The target was a heavy-metal chelation domain-containing protein from Thermodesulfobacteriota, possibly a single domain of it. The site lay along an arginine-rich helix near the N-terminus and extended onto a neighboring hydrophobic patch.

Target sequence: MTRRTAEPDGMFGRLQARLDVRLAAAGHRDVGVRVETAPERWPGIACLGPVPARFVLRARVGEAEGFCVSPLAVRYEGPLGDLARRPAEVPAERARLLAAINAYLAWRRELVVAPRLCSVAGTAACAAQFAERYGPGGGPPCACLVGTHSCLYEALSTVRPLICLGERSALTDLPEAVGRCRTVLVGAGGLVQGVWDRVGPRLAPGTRVVAYGVGIAGAARLLGWEHHCPEA

Starting nanobody (VHH): QVQLVESGGGLVQAGGSLRLSCVVSGSTISNNDMGWYRQAPGKQRELVAAIDSEGITAYVDSVKGRFTISKDNAKKTVYLQMNSLKPEDTADYFCNLDEMGPGSREVWGQGTQVTVSS

Structure prediction before any mutation:
Amino acid sequence: MTRRTAEPDGMFGRLQARLDVRLAAAGHRDVGVRVETAPERWPGIACLGPVPARFVLRARVGEAEGFCVSPLAVRYEGPLGDLARRPAEVPAERARLLAAINAYLAWRRELVVAPRLCSVAGTAACAAQFAERYGPGGGPPCACLVGTHSCLYEALSTVRPLICLGERSALTDLPEAVGRCRTVLVGAGGLVQGVWDRVGPRLAPGTRVVAYGVGIAGAARLLGWEHHCPEA
Amino acid sequence: QVQLVESGGGLVQAGGSLRLSCVVSGSTISNNDMGWYRQAPGKQRELVAAIDSEGITAYVDSVKGRFTISKDNAKKTVYLQMNSLKPEDTADYFCNLDEMGPGSREVWGQGTQVTVSS
Repeated sequence: MTRRTAEPDGMFGRLQARLDVRLAAAGHRDVGVRVETAPERWPGIACLGPVPARFVLRARVGEAEGFCVSPLAVRYEGPLGDLARRPAEVPAERARLLAAINAYLAWRRELVVAPRLCSVAGTAACAAQFAERYGPGGGPPCACLVGTHSCLYEALSTVRPLICLGERSALTDLPEAVGRCRTVLVGAGGLVQGVWDRVGPRLAPGTRVVAYGVGIAGAARLLGWEHHCPEA
Repeated sequence: QVQLVESGGGLVQAGGSLRLSCVVSGSTISNNDMGWYRQAPGKQRELVAAIDSEGITAYVDSVKGRFTISKDNAKKTVYLQMNSLKPEDTADYFCNLDEMGPGSREVWGQGTQVTVSS
């Protein structure tokens, strides 16, 4: 029986498998990780749009840290191997896993992006740099944003047509919308909320995908995705 | 389209050896992660061994020292040498290719049965 159906092996199943292979290869399944809600406010959270309470998760592996925004406060303390093999079925569990991946890969010195929380001004500046890089003359006339990012949407929409694909985008609309976009920008929210599982299989060949921000950095590394964080 | 064709399974006495092969068509294996997984009746599929694009290998503890994963990039083939087989190794063995990059997919073979009799 093959596992090629789209439902059983979503993005997070692939991420968990890749993490577990890395842990087994290095003998790190028993390395501890602690994930908790960071006490710091993230000023850039305003760019993620008006949603019910948002939390910044901080993961630690040794002295290394990793962050991801979550819709709910969650925690974990224990072996990385156990977290890698535990299904991540809801957004908060997915955000926890992303934070842990970020901390582990930072601990391994495999990430170039320093773990930090951007200011409001820094987040807006990053969005403007994205608009400059991916705006006029940057490729096809349409780009897709996967996940919610109001600052990036605002910056890019002044310079090119955009399609935004969120958690409520209808599946019947996705094939045509995705087929028109040859540049796709995706943040951690697009993975956490399950939007990517609906978008990725429908990409046209040659579509450029760019992961944005610090929350997705570790996943992008594990998946071989282009990652851009202008302040890195 | 990417396809994986496994071979080498069968019935073997405890203490014996088998070599599984997985031939890949429609892709290269040099830039992708490859692995062997197994599933015993009533159990979840589990990692057995993996080899990444850089040749780094991983094994689960229960097979370390007994099993060896390797690849031949020119032949597009991944191998699993299984020595000192135990009845606990009885399972369906599946080859896996996990393509890198956006829009890529995970591809599985059909599986090959390994039965280790005592």

Numbering runs sequentially along each chain and follows no antibody scheme. All structures and effects on binding were computed, and none was tested experimentally.

In the starting model, the binder's Leu47, Ala50 and Ala58 covered target Val21, Ala24 and Ala25. In CDR3, Asp98 formed salt bridges with target Arg14 and Arg18, while Pro102 rested against target Val209 and Trp225.

## Variant 1: Glu106→Phe

Predicted affinity rose with Glu106→Phe in CDR3. The glutamate had placed a negative charge near target Asp9, whereas the phenyl ring packed against Asp9, Arg14 and Ala17. The pose also shifted, bringing binder Val60 against target Arg29. Relief of charge repulsion was a likely reason, perhaps helped by the new packing. This variant became the running best.

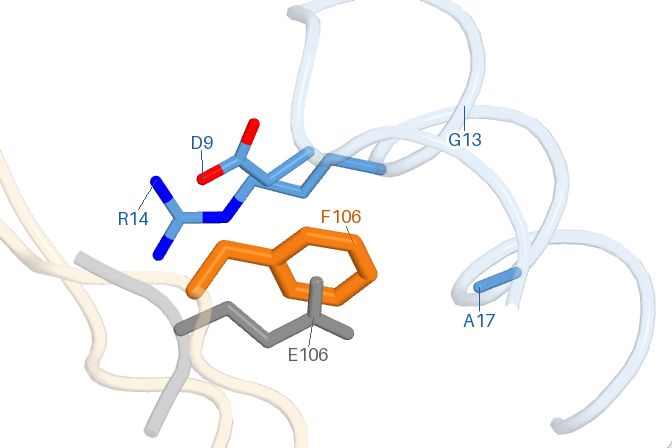
Glu106→Phe, with the old side chain in gray, the new one in orange and target Asp9, Gly13, Arg14 and Ala17 in blue. In every panel, a dashed line is a polar contact in that particular model; some don't hold up in repeat predictions, and the text doesn't count them.

## Variant 2: Asp98→Glu and Phe106→Gln

Combining Asp98→Glu and Phe106→Gln in CDR3 gave what was expected to be a much weaker binder than the running best. No reliable pose emerged. Glutamate kept the charge, but its extra methylene may have misaligned the salt bridges to target Arg14 and Arg18, while glutamine removed the ring at 106. Either could have been responsible.

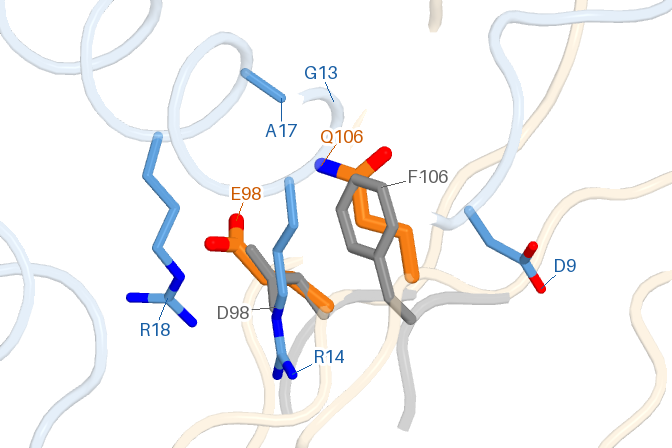
Asp98→Glu and Phe106→Gln laid onto the earlier pose, near target Asp9, Arg14, Ala17 and Arg18.

## Variant 3: Tyr59→Met and Phe106→Asn

Tyr59→Met in CDR2, together with Phe106→Asn, left predicted affinity about level. Either residue at 59 only grazed target Ala24, and Asn106 still packed against target Arg14 but no longer against Asp9 or Ala17. Unless methionine compensated, this suggested that losing the negative charge at 106 had mattered more than gaining a ring. Neither substitution was kept.

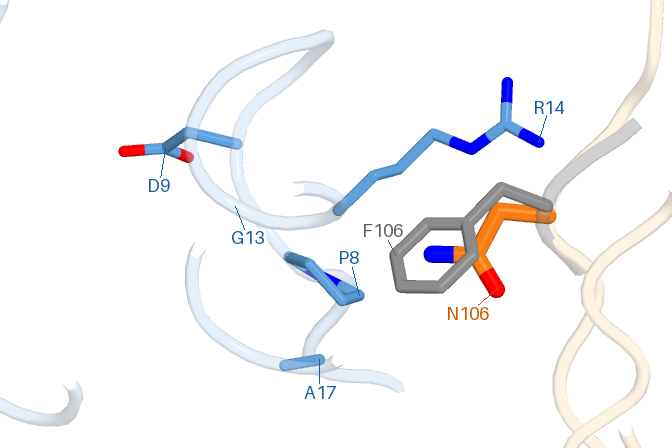
Phe106→Asn beside target Pro8, Asp9, Arg14 and Ala17.

## Variant 4: Ser104→Phe and Phe106→Tyr

With Ser104→Phe and Phe106→Tyr, both in CDR3, predicted affinity fell sharply. Ser104 had hydrogen-bonded to target Arg14 through both backbone and side chain, and a bulky ring may have disrupted that close approach. The complex could not be modeled with confidence, and the added hydroxyl at 106 could also have contributed.

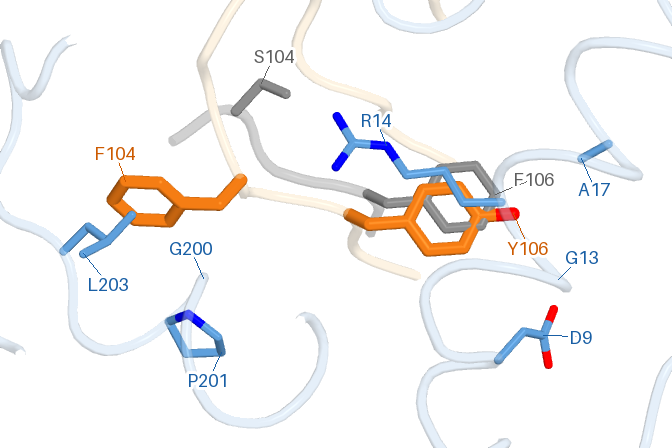
Ser104→Phe and Phe106→Tyr with target Asp9, Arg14, Ala17, Gly200, Pro201 and Leu203.

## Variant 5: Met100→Asn and Pro102→Val

The CDR3 pair Met100→Asn and Pro102→Val was expected to bind far more weakly. In the running best, Met100 lay against target Arg18 and Pro102 against target Val209 and Trp225; the variant had no dependable pose. Valine is hydrophobic but lacks proline's backbone constraint, so the loop may have lost its shape, although the two substitutions could not be separated.

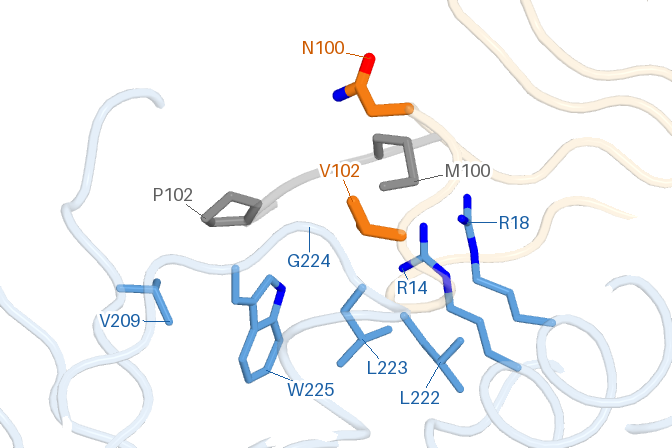
Met100→Asn and Pro102→Val laid onto the earlier pose, near target Arg18, Val209, Leu223 and Trp225.

## Variant 6: Glu99→Thr

Glu99→Thr alone caused a large fall in predicted affinity. This CDR3 residue had hydrogen-bonded to target Arg14 through its backbone, which threonine could also do in principle, so the contacts did not explain the loss. The new pose was uncertain; possibly a β-branched side chain favored a different loop conformation.

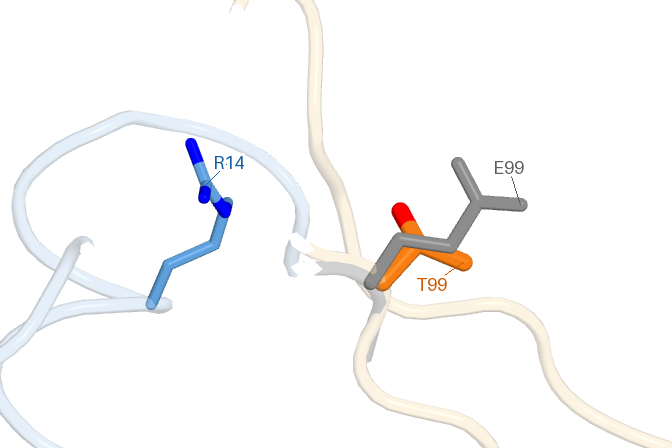
Glu99→Thr next to target Arg14.

## Variant 7: Gly55→Asn

Predicted affinity was essentially unchanged by Gly55→Asn in CDR2. Neither residue made a steady contact with the target, consistent with a position outside the interface. Binder Ala58 picked up packing against target Ala24 without evident benefit, and the running best kept its glycine.

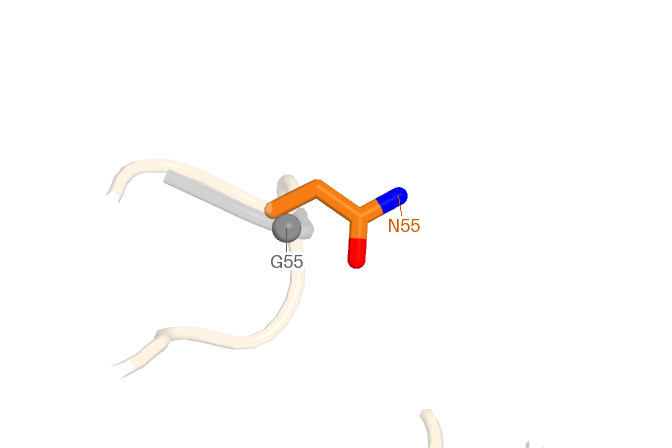
Gly55→Asn, with no target residue close enough to be drawn.

## Variant 8: Asp98→Tyr and Phe106→Val

A much weaker binder was expected from Asp98→Tyr with Phe106→Val. Tyrosine could not replace the salt bridges to target Arg14 and Arg18, and valine offered less reach toward target Asp9 and Ala17. The lost charge was a plausible cause, but with paired substitutions and no trustworthy pose, that remained an inference.

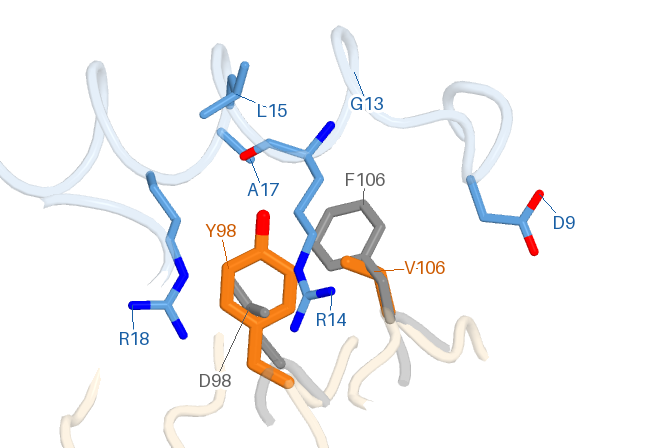
Asp98→Tyr and Phe106→Val laid onto the earlier pose, near target Asp9, Arg14, Ala17 and Arg18.

## Variant 9: Ser104→Met

On its own, Ser104→Met lowered predicted affinity steeply. Methionine gave up serine's hydrogen bonds to target Arg14 and reached target Trp196 and Gly200 instead. The backbone of binder Gly103 now bonded to Arg14, but binder Pro102 lost contact with target Trp225. The longer side chain apparently found new packing at the cost of the loop's fit.

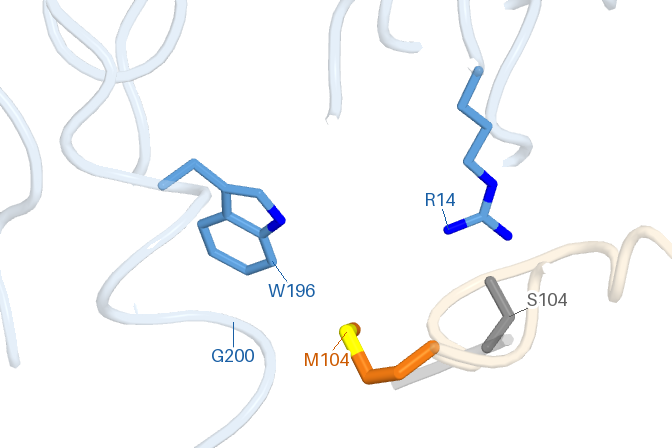
Ser104→Met among target Arg14, Trp196 and Gly200.

## Variant 10: Ser104→Leu

The Ser104→Leu variant was expected to be a far weaker binder. Leucine had no hydroxyl to offer target Arg14, and the nanobody could not be placed reliably. Together with the methionine result, this suggested that the loop tolerated bulk poorly at 104.

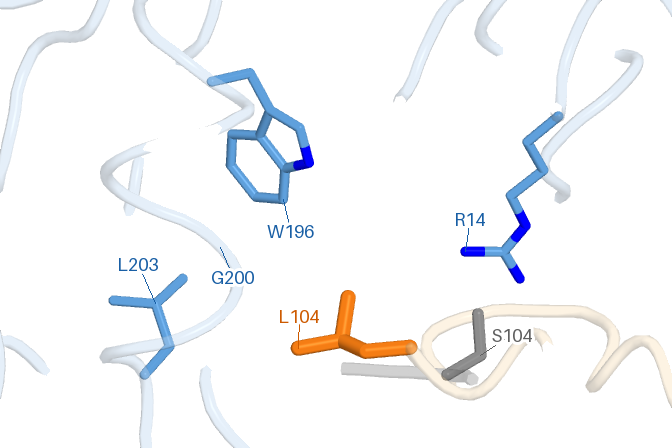
Ser104→Leu with target Arg14, Trp196, Gly200 and Leu203.

## Variant 11: Pro102→Thr and Phe106→Tyr

When Pro102→Thr accompanied Phe106→Tyr, predicted affinity dropped heavily, and no convincing pose was found. Threonine put a polar, less constrained residue where proline had met hydrophobic target Val209 and Trp225. That may have hurt, but tyrosine's effect at 106 was not isolated.

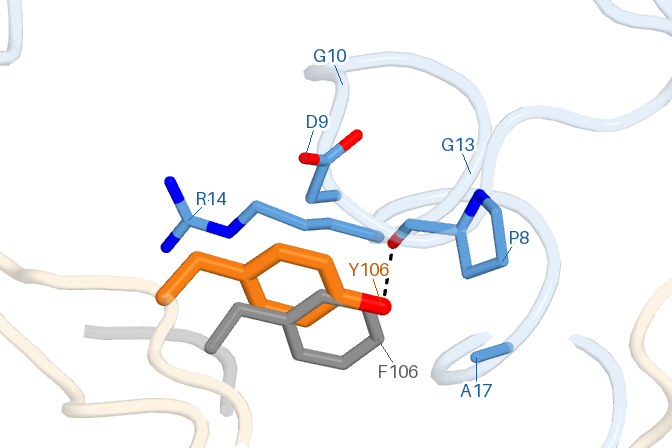
Phe106→Tyr near target Pro8, Asp9, Arg14 and Ala17.

## Variant 12: Asp52→Leu and Met100→Glu

Asp52→Leu in CDR2 and Met100→Glu in CDR3 produced a large rise in predicted affinity. Asp52 had lacked a steady target partner, whereas leucine packed against target Val21. Glu100 turned a packing contact with target Arg18 into a salt bridge. Elsewhere, binder Asp33 paired with target Arg22 and binder Ala58 met target Ala24, while binder Val60 left target Arg29.

Each substitution suited its surroundings, nonpolar against valine and acidic against arginine, so neither could take sole credit. Both joined Phe106 in the new running best.

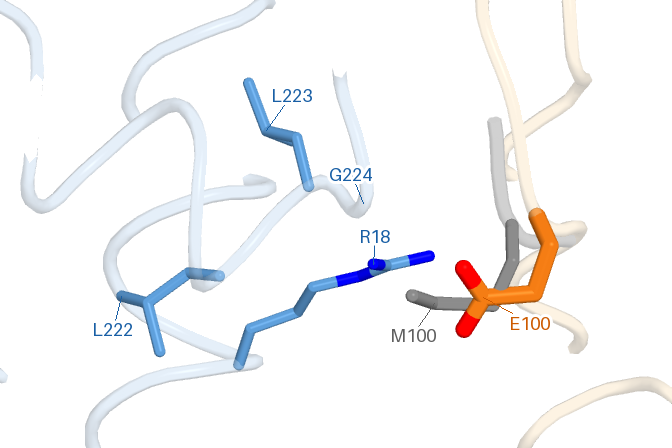
Met100→Glu with target Arg18, Leu222, Leu223 and Gly224.

## Variant 13: Asp98→Pro, Ser104→Thr and Phe106→Leu

With Asp98→Pro, Ser104→Thr and Phe106→Leu, predicted affinity fell far below the new running best. All three original residues had touched target Arg14, and the variant had no credible pose. Proline removed the salt bridges at 98 and restricted the backbone, threonine added a branch, and leucine replaced the flat ring. Their separate effects were unknown.

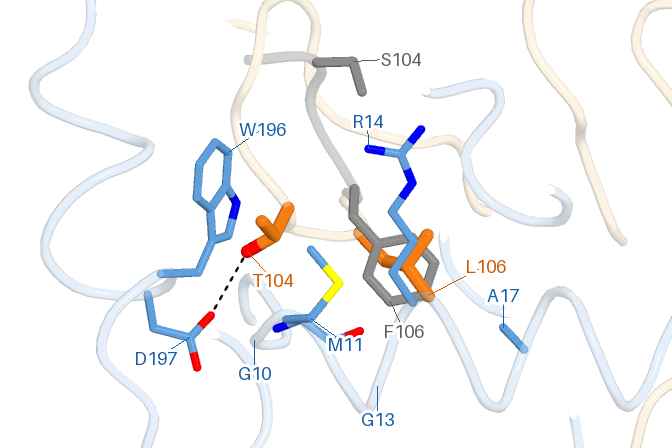
Ser104→Thr and Phe106→Leu near target Arg14, Ala17, Trp196 and Asp197.

## Variant 14: Asp98→Trp, Pro102→Met and Phe106→Tyr

The combination of Asp98→Trp, Pro102→Met and Phe106→Tyr was expected to bind much more weakly. Its placement was too uncertain to assign contacts. It removed both an acid facing target Arg14 and Arg18 and the proline on target Val209 and Trp225, so it may have loosened the polar and hydrophobic contacts together.

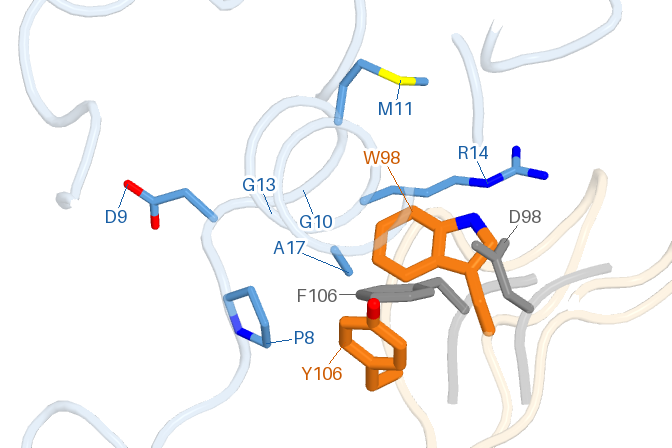
Asp98→Trp and Phe106→Tyr beside target Pro8, Asp9, Arg14 and Ala17.

## Variant 15: Glu54→Asp, Thr57→Ile and Ser104→Gly

Glu54→Asp and Thr57→Ile in CDR2, with Ser104→Gly in CDR3, raised predicted affinity. Position 54 still had no steady target contact, and 57 still only brushed target Ala25. Gly104 kept the backbone hydrogen bond to target Arg14, suggesting that serine's hydroxyl was dispensable, while binder Phe106 lost contact with target Ala17. These contacts did not explain the gain or identify its source. All three substitutions were kept.

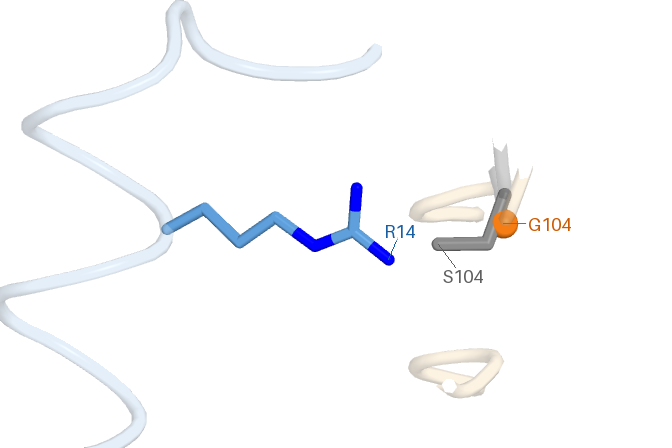
Ser104→Gly next to target Arg14.

## The resulting design and what the target favored

Variant 15 was the best overall and was expected to be a much stronger binder than the start. It carried Asp52→Leu, Glu54→Asp, Thr57→Ile, Met100→Glu, Ser104→Gly and Glu106→Phe, and its interface was modeled with confidence.

Final sequence: QVQLVESGGGLVQAGGSLRLSCVVSGSTISNNDMGWYRQAPGKQRELVAAILSDGIIAYVDSVKGRFTISKDNAKKTVYLQMNSLKPEDTADYFCNLDEEGPGGRFVWGQGTQVTVSS

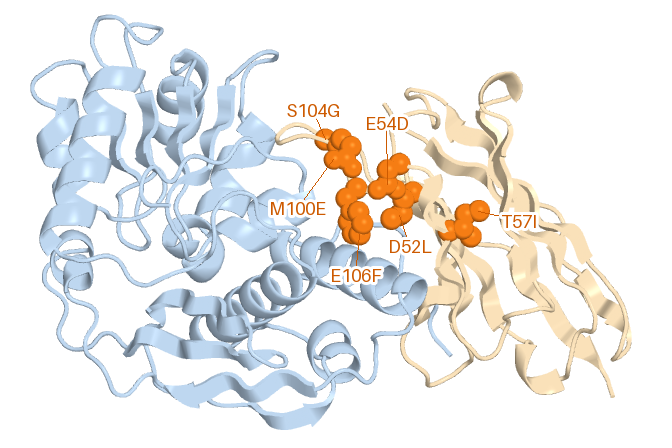
The final complex, with the target in pale blue, the binder in pale orange and the side chains that differ from the start as orange spheres.

The predictions favored a CDR3 built around target Arg14 and Arg18, with acidic Asp98 and Glu100 supplying salt bridges and the backbones of Glu99, Gly104 and Arg105 supplying hydrogen bonds. Nonpolar contacts flanked this center: binder Leu47, Ala50 and Leu52 covered target Val21, binder Ala58 met target Ala24 and Ala25, and binder Pro102 sat against target Trp196, Val209 and Trp225. Position 104 did best small, and 106 did best uncharged, with phenylalanine retained and asparagine apparently tolerated.

The models disfavored an acid at 106 beside target Asp9, bulk at 104 and threonine at 99. Every variant replacing Asp98 or Pro102 also lost much predicted affinity, so keeping both was the safer choice, although neither was ever changed alone.